Designing a minibinder for an HPr-like protein

The surface this binder covers is formed by helical stretches of the target and the loops beside them, with hydrophobic side chains lying among polar and charged ones. The target is a putative catabolite repression HPr-like protein from Kyrpidia spormannii, and the binder is a helical chain of 79 residues.

Target sequence: MMTVQYLYSETVTVQRALTPEQTLEIVRMATRYDSEIQFRKYFFQGEAPLGGLTREANGKSVLGMLSLNLAKGDRVEIMTYGTDGDVALRTMVDFLQET

Starting binder: SSEEEEEEAAEANDRFIYELFKLALEEGVLDEEKEEIVREFIDFIDEKGSFNLSDEIIEYLENQGIFDVIDDYLLKKIQ

Backbone model:
């Protein structure tokens, strides 16, 4: 029997630079979900994207997420895949958008 | 200014990565080959006097499997 799973995604703009502690909290939250979680950081020149230039990290990887160096104004696409992917996505987006 | 705040946050993240590598050496979680790579990296940063990590260095360390080993250790600690 084949199981159908959905890919969920949402792009957000980071409101302020994330500290190592906040980045670790993202990873802690991500590890609670069964879904795969990927963060894709986009690079821009002014307001135009730099032709597909991206940097990706597994949301469950401490070093990967720290290496993204998410800062104010960064455009980040969060992609989830799995049975709890919709809840996982909402959790990640809400955390990035909290003050 | 927000540019200064962004620079400080980036340095904090890179410094935290450096400290995680030092912790991994202290805990003995890396095999001999990976330990040598991490020691060279630590020595390079210590001599350079700056924590700013280039994407090339990060990609190299990731491709050597160092991230996977350290992540496995850390995830056990943060759960």
């Amino acid at each position: 029997m084949m199981t159908v799973q959905y890919l969920y995604s949402e792009t957000v703009t980071v409101q302020r630079a994330l500290t190592p502690e906040q980045t670790l909290e993202i990873v802690r939250m991500a590890t609670r979900y069964d879904s795969e979680i990927q963060f894709r950081k986009y690079f821009f020149q002014g307001e135009a994207p730099l032709g597909g230039l991206t940097r990706e990290a597994n949301g469950k990887s401490v070093l990967g997420m720290l290496s993204l160096n998410l800062a104010k104004g960064d455009r980040v696409e969060i992609m989830t895949y799995g049975t709890d992917g919709d809840v996982a996505l909402r959790t990640m987006v809400d955390f990035l958008q909290e003050t | 200014s927000s540019e200064e705040e962004e620079e400080e946050a980036a340095e904090a993240n890179d410094r935290f990565i450096y400290e995680l590598f030092k912790l991994a050496l202290e805990e003995g979680v890396l095999d001999e080959e990976k330990e040598e790579i991490v020691r060279e990296f630590i020595d390079f940063i210590d001599e350079k006097g700056s924590f700013n990590l280039s994407d090339e260095i990060i990609e190299y360390l990731e491709n050597q499997g160092i991230f996977d080993v350290i992540d496995d250790y850390l995830l056990k600690k943060i759960q």

All structures and outcomes here are computed predictions, untested by experiment. Each mutant is made from, and compared with, the template: the best design so far.

Mutant 1. Does A10N+F21Y make the binder stick better? Prediction: no, it makes binding far worse. In the template's first helix, Ala10 grazes target Asn69 and Phe21 rests on target Leu63. Both changes add polar groups, but the mutant has no reliable modelled pose, so the contacts cannot show which is responsible.

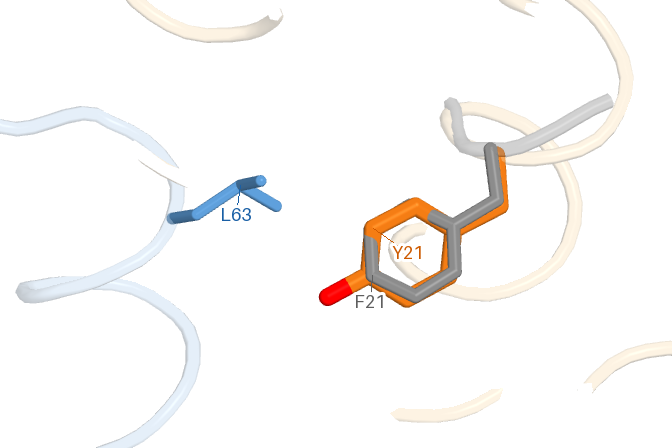
F21Y near target Leu63, with the old side chain gray, the new one orange and target residues blue. Dashes in these pictures mark polar contacts in a single prediction; the discussion ignores those that don't recur across predictions.

Mutant 2. Is D14Q a gain, a loss or neutral for binding? Prediction: neutral. Binder Asp14, in helix 1, hydrogen-bonds to target Asn69, which the longer, uncharged glutamine only brushes. Binder Glu6 meanwhile gains a hydrogen bond to the backbone of target Lys72. The Asp14 bond appears dispensable or easily offset, and the template stays.

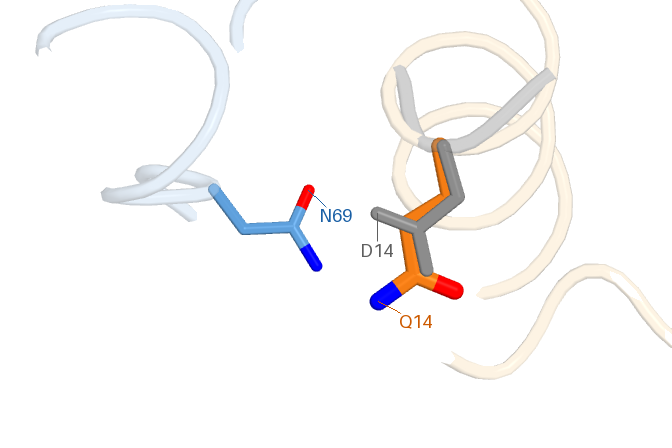
D14Q beside target Asn69.

Mutant 3. Is there any binding penalty from L74Q? Prediction: yes, a penalty. Binder Leu74, in helix 4, lies against target Val62, and glutamine keeps little of that contact. A polar amide is probably a poor substitute for leucine against the valine's methyl groups.

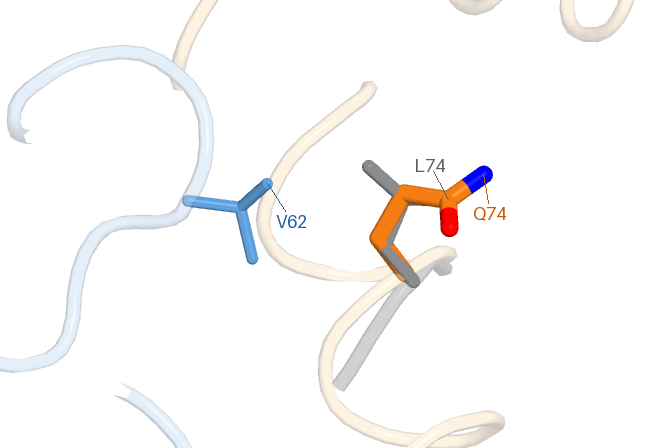
L74Q beside target Val62.

Mutant 4. Would passing over N13H+D71R mean missing a better binder? Prediction: no, binding declines steeply. Binder Asn13 touches target Pro20 and hydrogen-bonds to Asn69. Binder Asp71, in helix 4, hydrogen-bonds to target Ser61 and the backbone of Val62 and Leu63. A carboxylate can accept bonds from backbone NH groups, which arginine's long, positive side chain cannot. That may explain the loss, but position 13 changes too, and no dependable pose emerges.

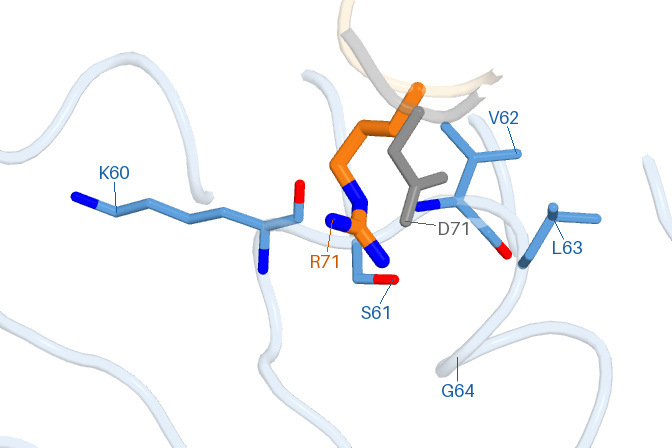
D71R, with the mutant laid onto the template's pose, near target Ser61, Val62 and Leu63.

Mutant 5. If F21Y is introduced alone, does binding go down? Prediction: yes, it drops. Binder Tyr21 meets target Leu63 as phenylalanine does, but binder Ile17 loses its contact with that leucine, while Asn13 gains a hydrogen bond to the backbone of target Leu66. The added hydroxyl may disturb the hydrophobic packing. The drop is smaller than in mutant 1, suggesting that A10N adds to the damage there.

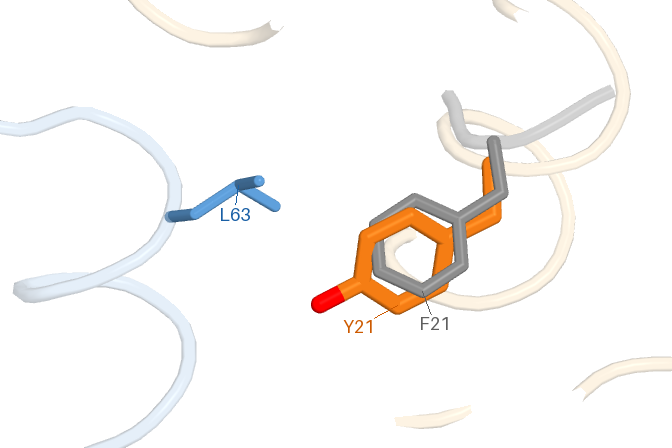
F21Y on its own, beside target Leu63.

Mutant 6. Is F67L a favourable change for binding? Prediction: no, unfavourable. Position 67, in binder helix 4, contacts target Leu63 with either side chain. Binder Phe21 loses that leucine, although Leu74 gains it and Glu6 bonds to the backbone of target Lys72. The larger ring may be better at holding the cluster around Leu63 together.

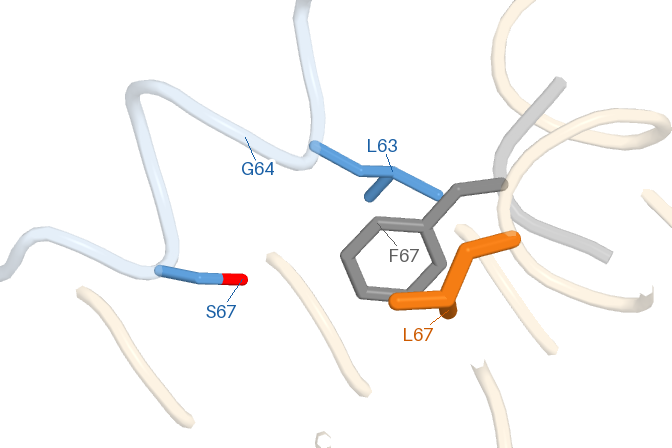
F67L near target Leu63, Gly64 and Ser67.

Mutant 7. Does I17L+L20V improve the binder's grip? Prediction: no, it weakens it. In helix 1, Leu17 keeps isoleucine's contacts with target Leu63 and Leu66. Binder Leu20 only skims target Val62, Leu63 and Leu66, whereas Val20 settles against Leu63, as does binder Asp71. These contacts do not explain the loss, and the two changes cannot be separated.

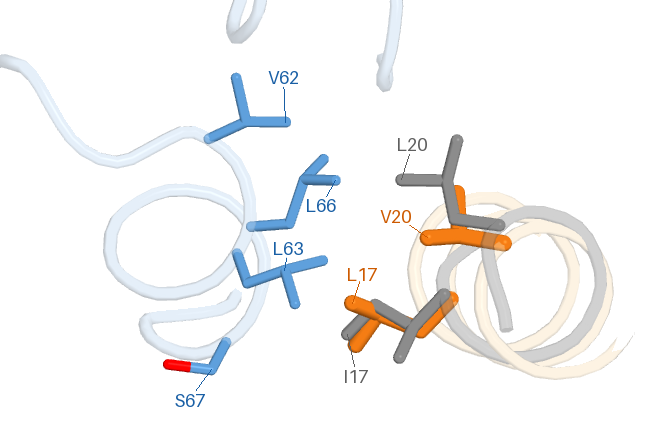
I17L+L20V near target Val62, Leu63, Leu66 and Ser67.

Mutant 8. Should L20F be labelled gain, loss or neutral? Prediction: gain. Where binder Leu20 hardly reaches target Val62, Leu63 and Leu66, phenylalanine presses against them. Binder Asn13 also gains contact with Leu66, and binder Asp71 and Leu74 with Leu63. The phenyl ring seems a good fit for hydrophobic space that leucine leaves unfilled. This mutant becomes the template.

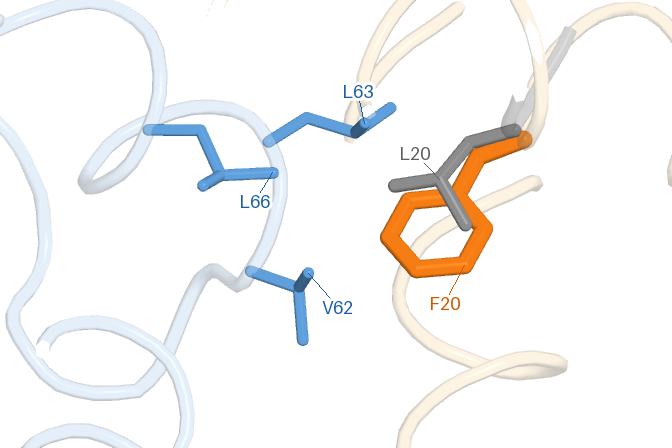
L20F beside target Val62, Leu63 and Leu66.

Mutant 9. Does E6R+A9L carry a binding penalty? Prediction: none; it brings a bonus. In the template's first helix, Glu6 touches target Ala17, and Ala9 lightly meets Ala17, Leu18 and Asn69. Arg6 instead forms a salt bridge with target Asp74, hydrogen-bonds to the Lys72 backbone and lies against Ala71, which Leu9 also contacts.

These additions apparently outweigh the positive charge of nearby target Lys41 and some lost contacts: binder Asn13 lets go of target Leu18 and Pro20, and binder Asp14 of target Asn69. Neither change can take the credit alone, and both join L20F in the template.

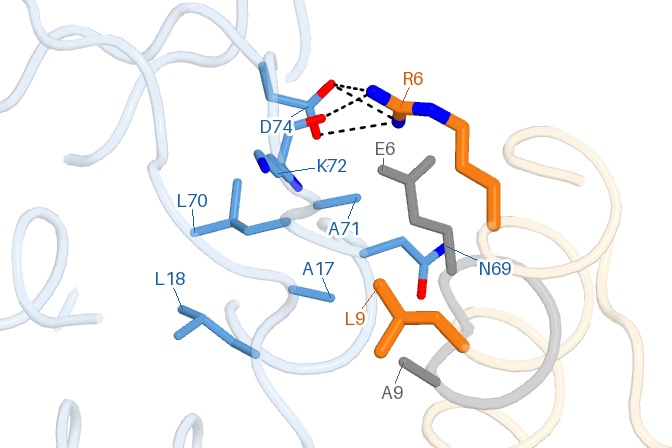
E6R+A9L near target Ala17, Ala71, Lys72 and Asp74.

Mutant 10. Would skipping I70E mean missing a better binder? Prediction: no, binding falls sharply. Binder Ile70, in helix 4, sits against target Leu63, while glutamate makes no lasting contact. Binder Phe20 loses target Leu24 and Leu66, and Ile17 loses Ser67, though binder Leu75 and Ile78 pick up target Val62 and Leu24 respectively. Burying a charge is costly, which probably pushes the interface into a poorer arrangement.

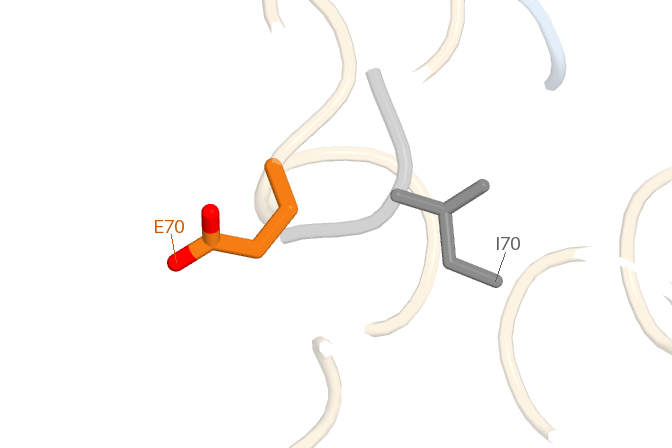
I70E, with the template laid onto the mutant's pose and no target residue close enough to draw.

Mutant 11. With F20W+I78V, does binding go down? Prediction: yes, a long way. Binder Phe20 nestles among target Leu24, Val62, Leu63 and Leu66, but tryptophan holds no stable contact. In helix 4, Ile78 touches target Val27 and Arg28, with a backbone hydrogen bond to the latter; Val78 touches Leu24 and Arg28 without that bond. Tryptophan may be too bulky for the site, though the shorter valine could share the blame.

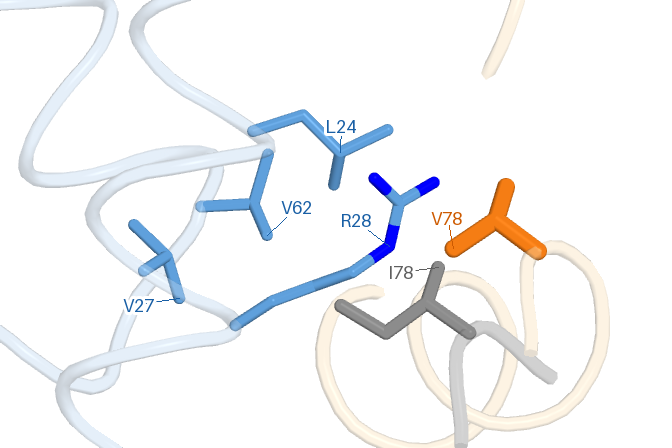
I78V near target Leu24, Val27, Arg28 and Val62.

Mutant 12. Is I58M+D71P favourable for binding? Prediction: no, strongly unfavourable. In binder helix 3, Ile58 rests on target Ser67, which methionine scarcely reaches. Pro71 loses aspartate's hold on target Ser61, Val62 and Leu63, and binder Leu74 and Phe16 slip off target Val62 and Leu66 respectively. Proline has no carboxylate and tends to distort helices, making it the likelier cause, though it is not tested alone.

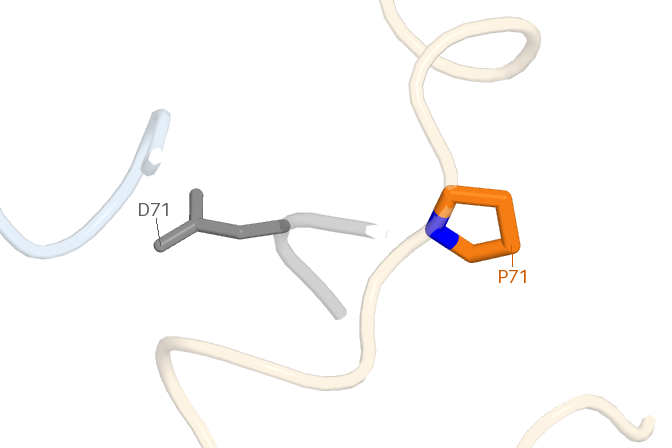
D71P, with the template laid onto the mutant's pose and no target residue near enough to show.

Mutant 13. Does I70Q+L74Q help the binder stick? Prediction: no, binding is much weaker. In the template, binder Ile70 covers target Leu63, and Leu74 covers both Val62 and Leu63. With glutamine at both positions, no trustworthy pose is found. Together with mutants 3 and 10, this suggests that this face of helix 4 needs to be hydrophobic, since even uncharged polar groups fare badly.

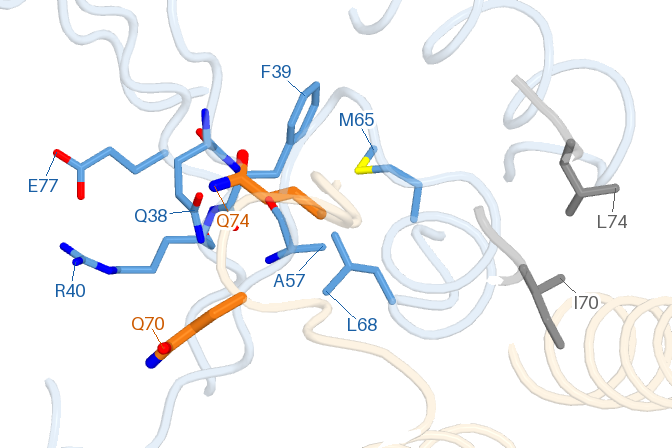
I70Q+L74Q, with the mutant laid onto the template's pose and target residues including Phe39, Met65 and Leu68 drawn.

Mutant 14. Is A10H+D71Q a gain, a loss or neutral? Prediction: a large loss. Binder His10 hydrogen-bonds to target Asn69, which alanine only grazes. Gln71 bonds to the backbone of target Lys60 and Val62, but lacks aspartate's bonds to Ser61 and the Leu63 backbone. Binder Arg6 also loses its bond to target Lys72, and Phe20 its contact with Leu24. A longer, neutral amide may be unable to stand in for aspartate, although His10 could also contribute.

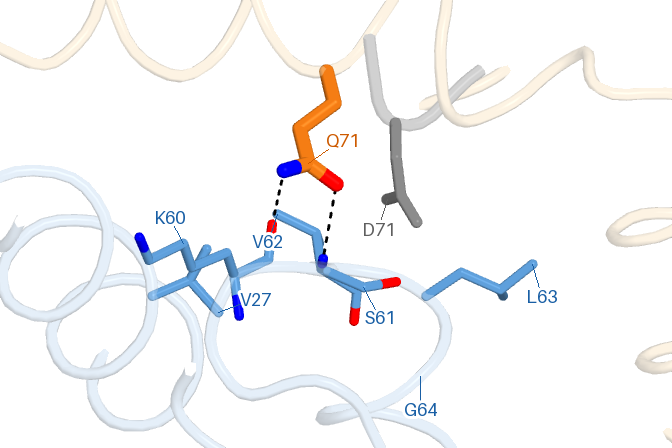
D71Q near target Lys60, Ser61, Val62 and Leu63.

Mutant 15. Is there a binding penalty from A10N+D71V? Prediction: yes, a heavy one. Asparagine enlarges binder position 10 beside target Asn69, and valine's side chain cannot make the hydrogen bonds of binder Asp71 to target Ser61, Val62 and Leu63. The pose is too uncertain to interpret. A10N also appears in mutant 1, so either change may be harmful here.

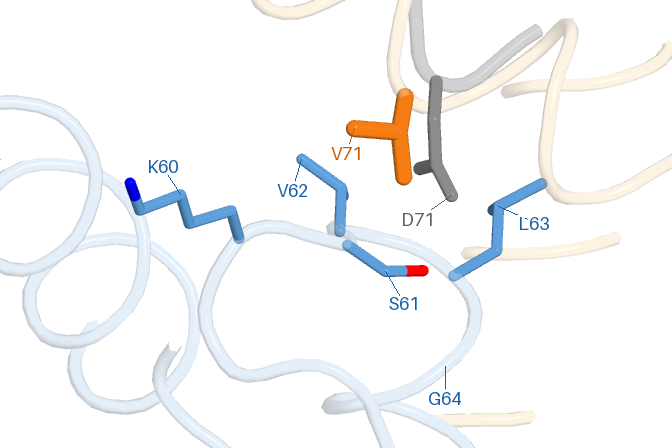
D71V, with the mutant laid onto the template's pose, near target Ser61, Val62 and Leu63.

Mutant 16. Would leaving out A12L+N13F mean missing a better binder? Prediction: no, binding declines. In helix 1, Leu12 touches target Pro20 just as alanine does. Phe13 spreads across target Thr19, Pro20, Thr23, Leu66 and Asn69, but gives up asparagine's hydrogen bond to Asn69. Binder Phe16 loses target Leu24 and Leu66, and Arg6 loses Ala71. The combined bulk may prop the helix away from its other partners.

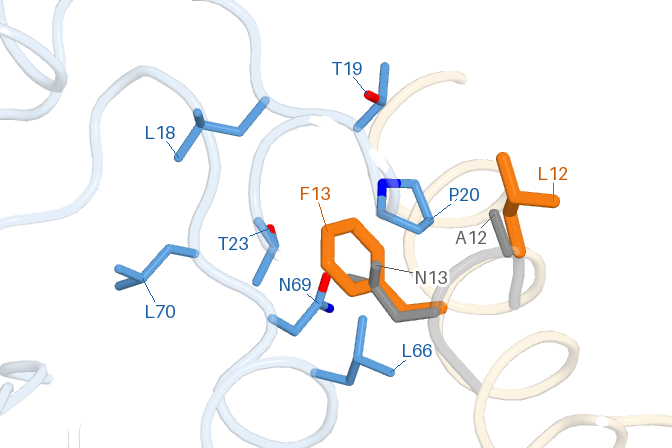
A12L+N13F near target Thr19, Pro20, Thr23, Leu66 and Asn69.

Mutant 17. If L9V is introduced, does binding go down? Prediction: no, it holds about steady. Binder Leu9 touches target Ala71, while the shorter valine touches Asn69. Binder Phe16 loses target Leu66, and Asn13 gains a hydrogen bond to that residue's backbone. Position 9 seems to accept either aliphatic side chain, and the template keeps leucine.

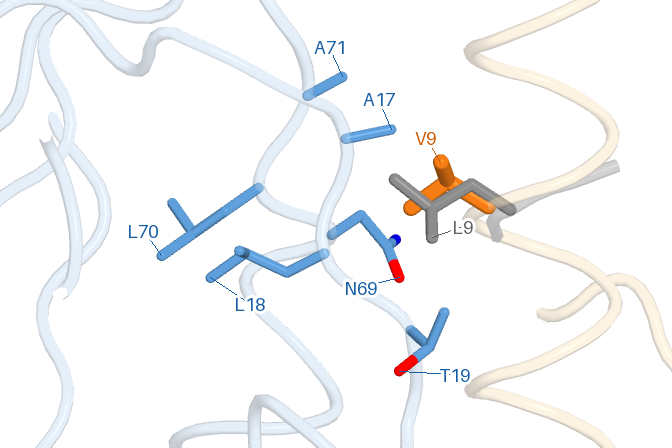
L9V near target Asn69 and Ala71.

The best design overall is mutant 9, which carries E6R+A9L+L20F. It is predicted to bind far better than the starting binder, and its interface is modelled with confidence.

Final binder: SSEEEREELAEANDRFIYEFFKLALEEGVLDEEKEEIVREFIDFIDEKGSFNLSDEIIEYLENQGIFDVIDDYLLKKIQ

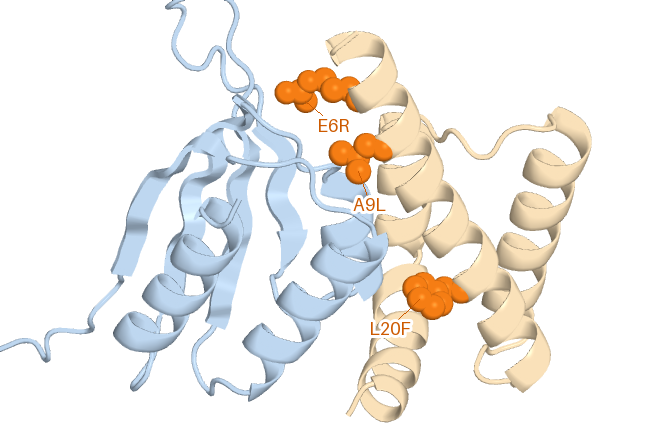
The final complex, with the target pale blue, the binder pale orange and the side chains that differ from the start as orange spheres.

The predictions favour a close hydrophobic fit over target Val62, Leu63 and Leu66, extending to Pro20 and Leu24. Binder Phe16, Ile17, Phe20 and Phe21 supply it from helix 1, and Phe67, Ile70 and Leu74 from helix 4. Shape matters within this cluster: phenylalanine does better than leucine at positions 20 and 67, and better than tyrosine at 21. Valine and tryptophan at 20 appear only in weaker double mutants.

Around that core, the predictions favour keeping binder Asp71, a short, negatively charged hydrogen-bond acceptor, against target Ser61 and the Val62 and Leu63 backbone. Every mutant replacing it does far worse, though each also carries another change. They also favour Arg6, which reaches target Asp74 and Lys72, paired with leucine or valine at 9. Binder Asn13 bonds to target Asn69, Ile58 rests on target Ser67, and Ile78 meets target Val27 and Arg28, while binder position 14 accepts aspartate or glutamine.

The clearest thing to avoid is a polar or charged side chain at binder position 70 or 74. Larger residues at binder positions 10, 12 and 13 also look unpromising, on the less certain evidence of paired changes.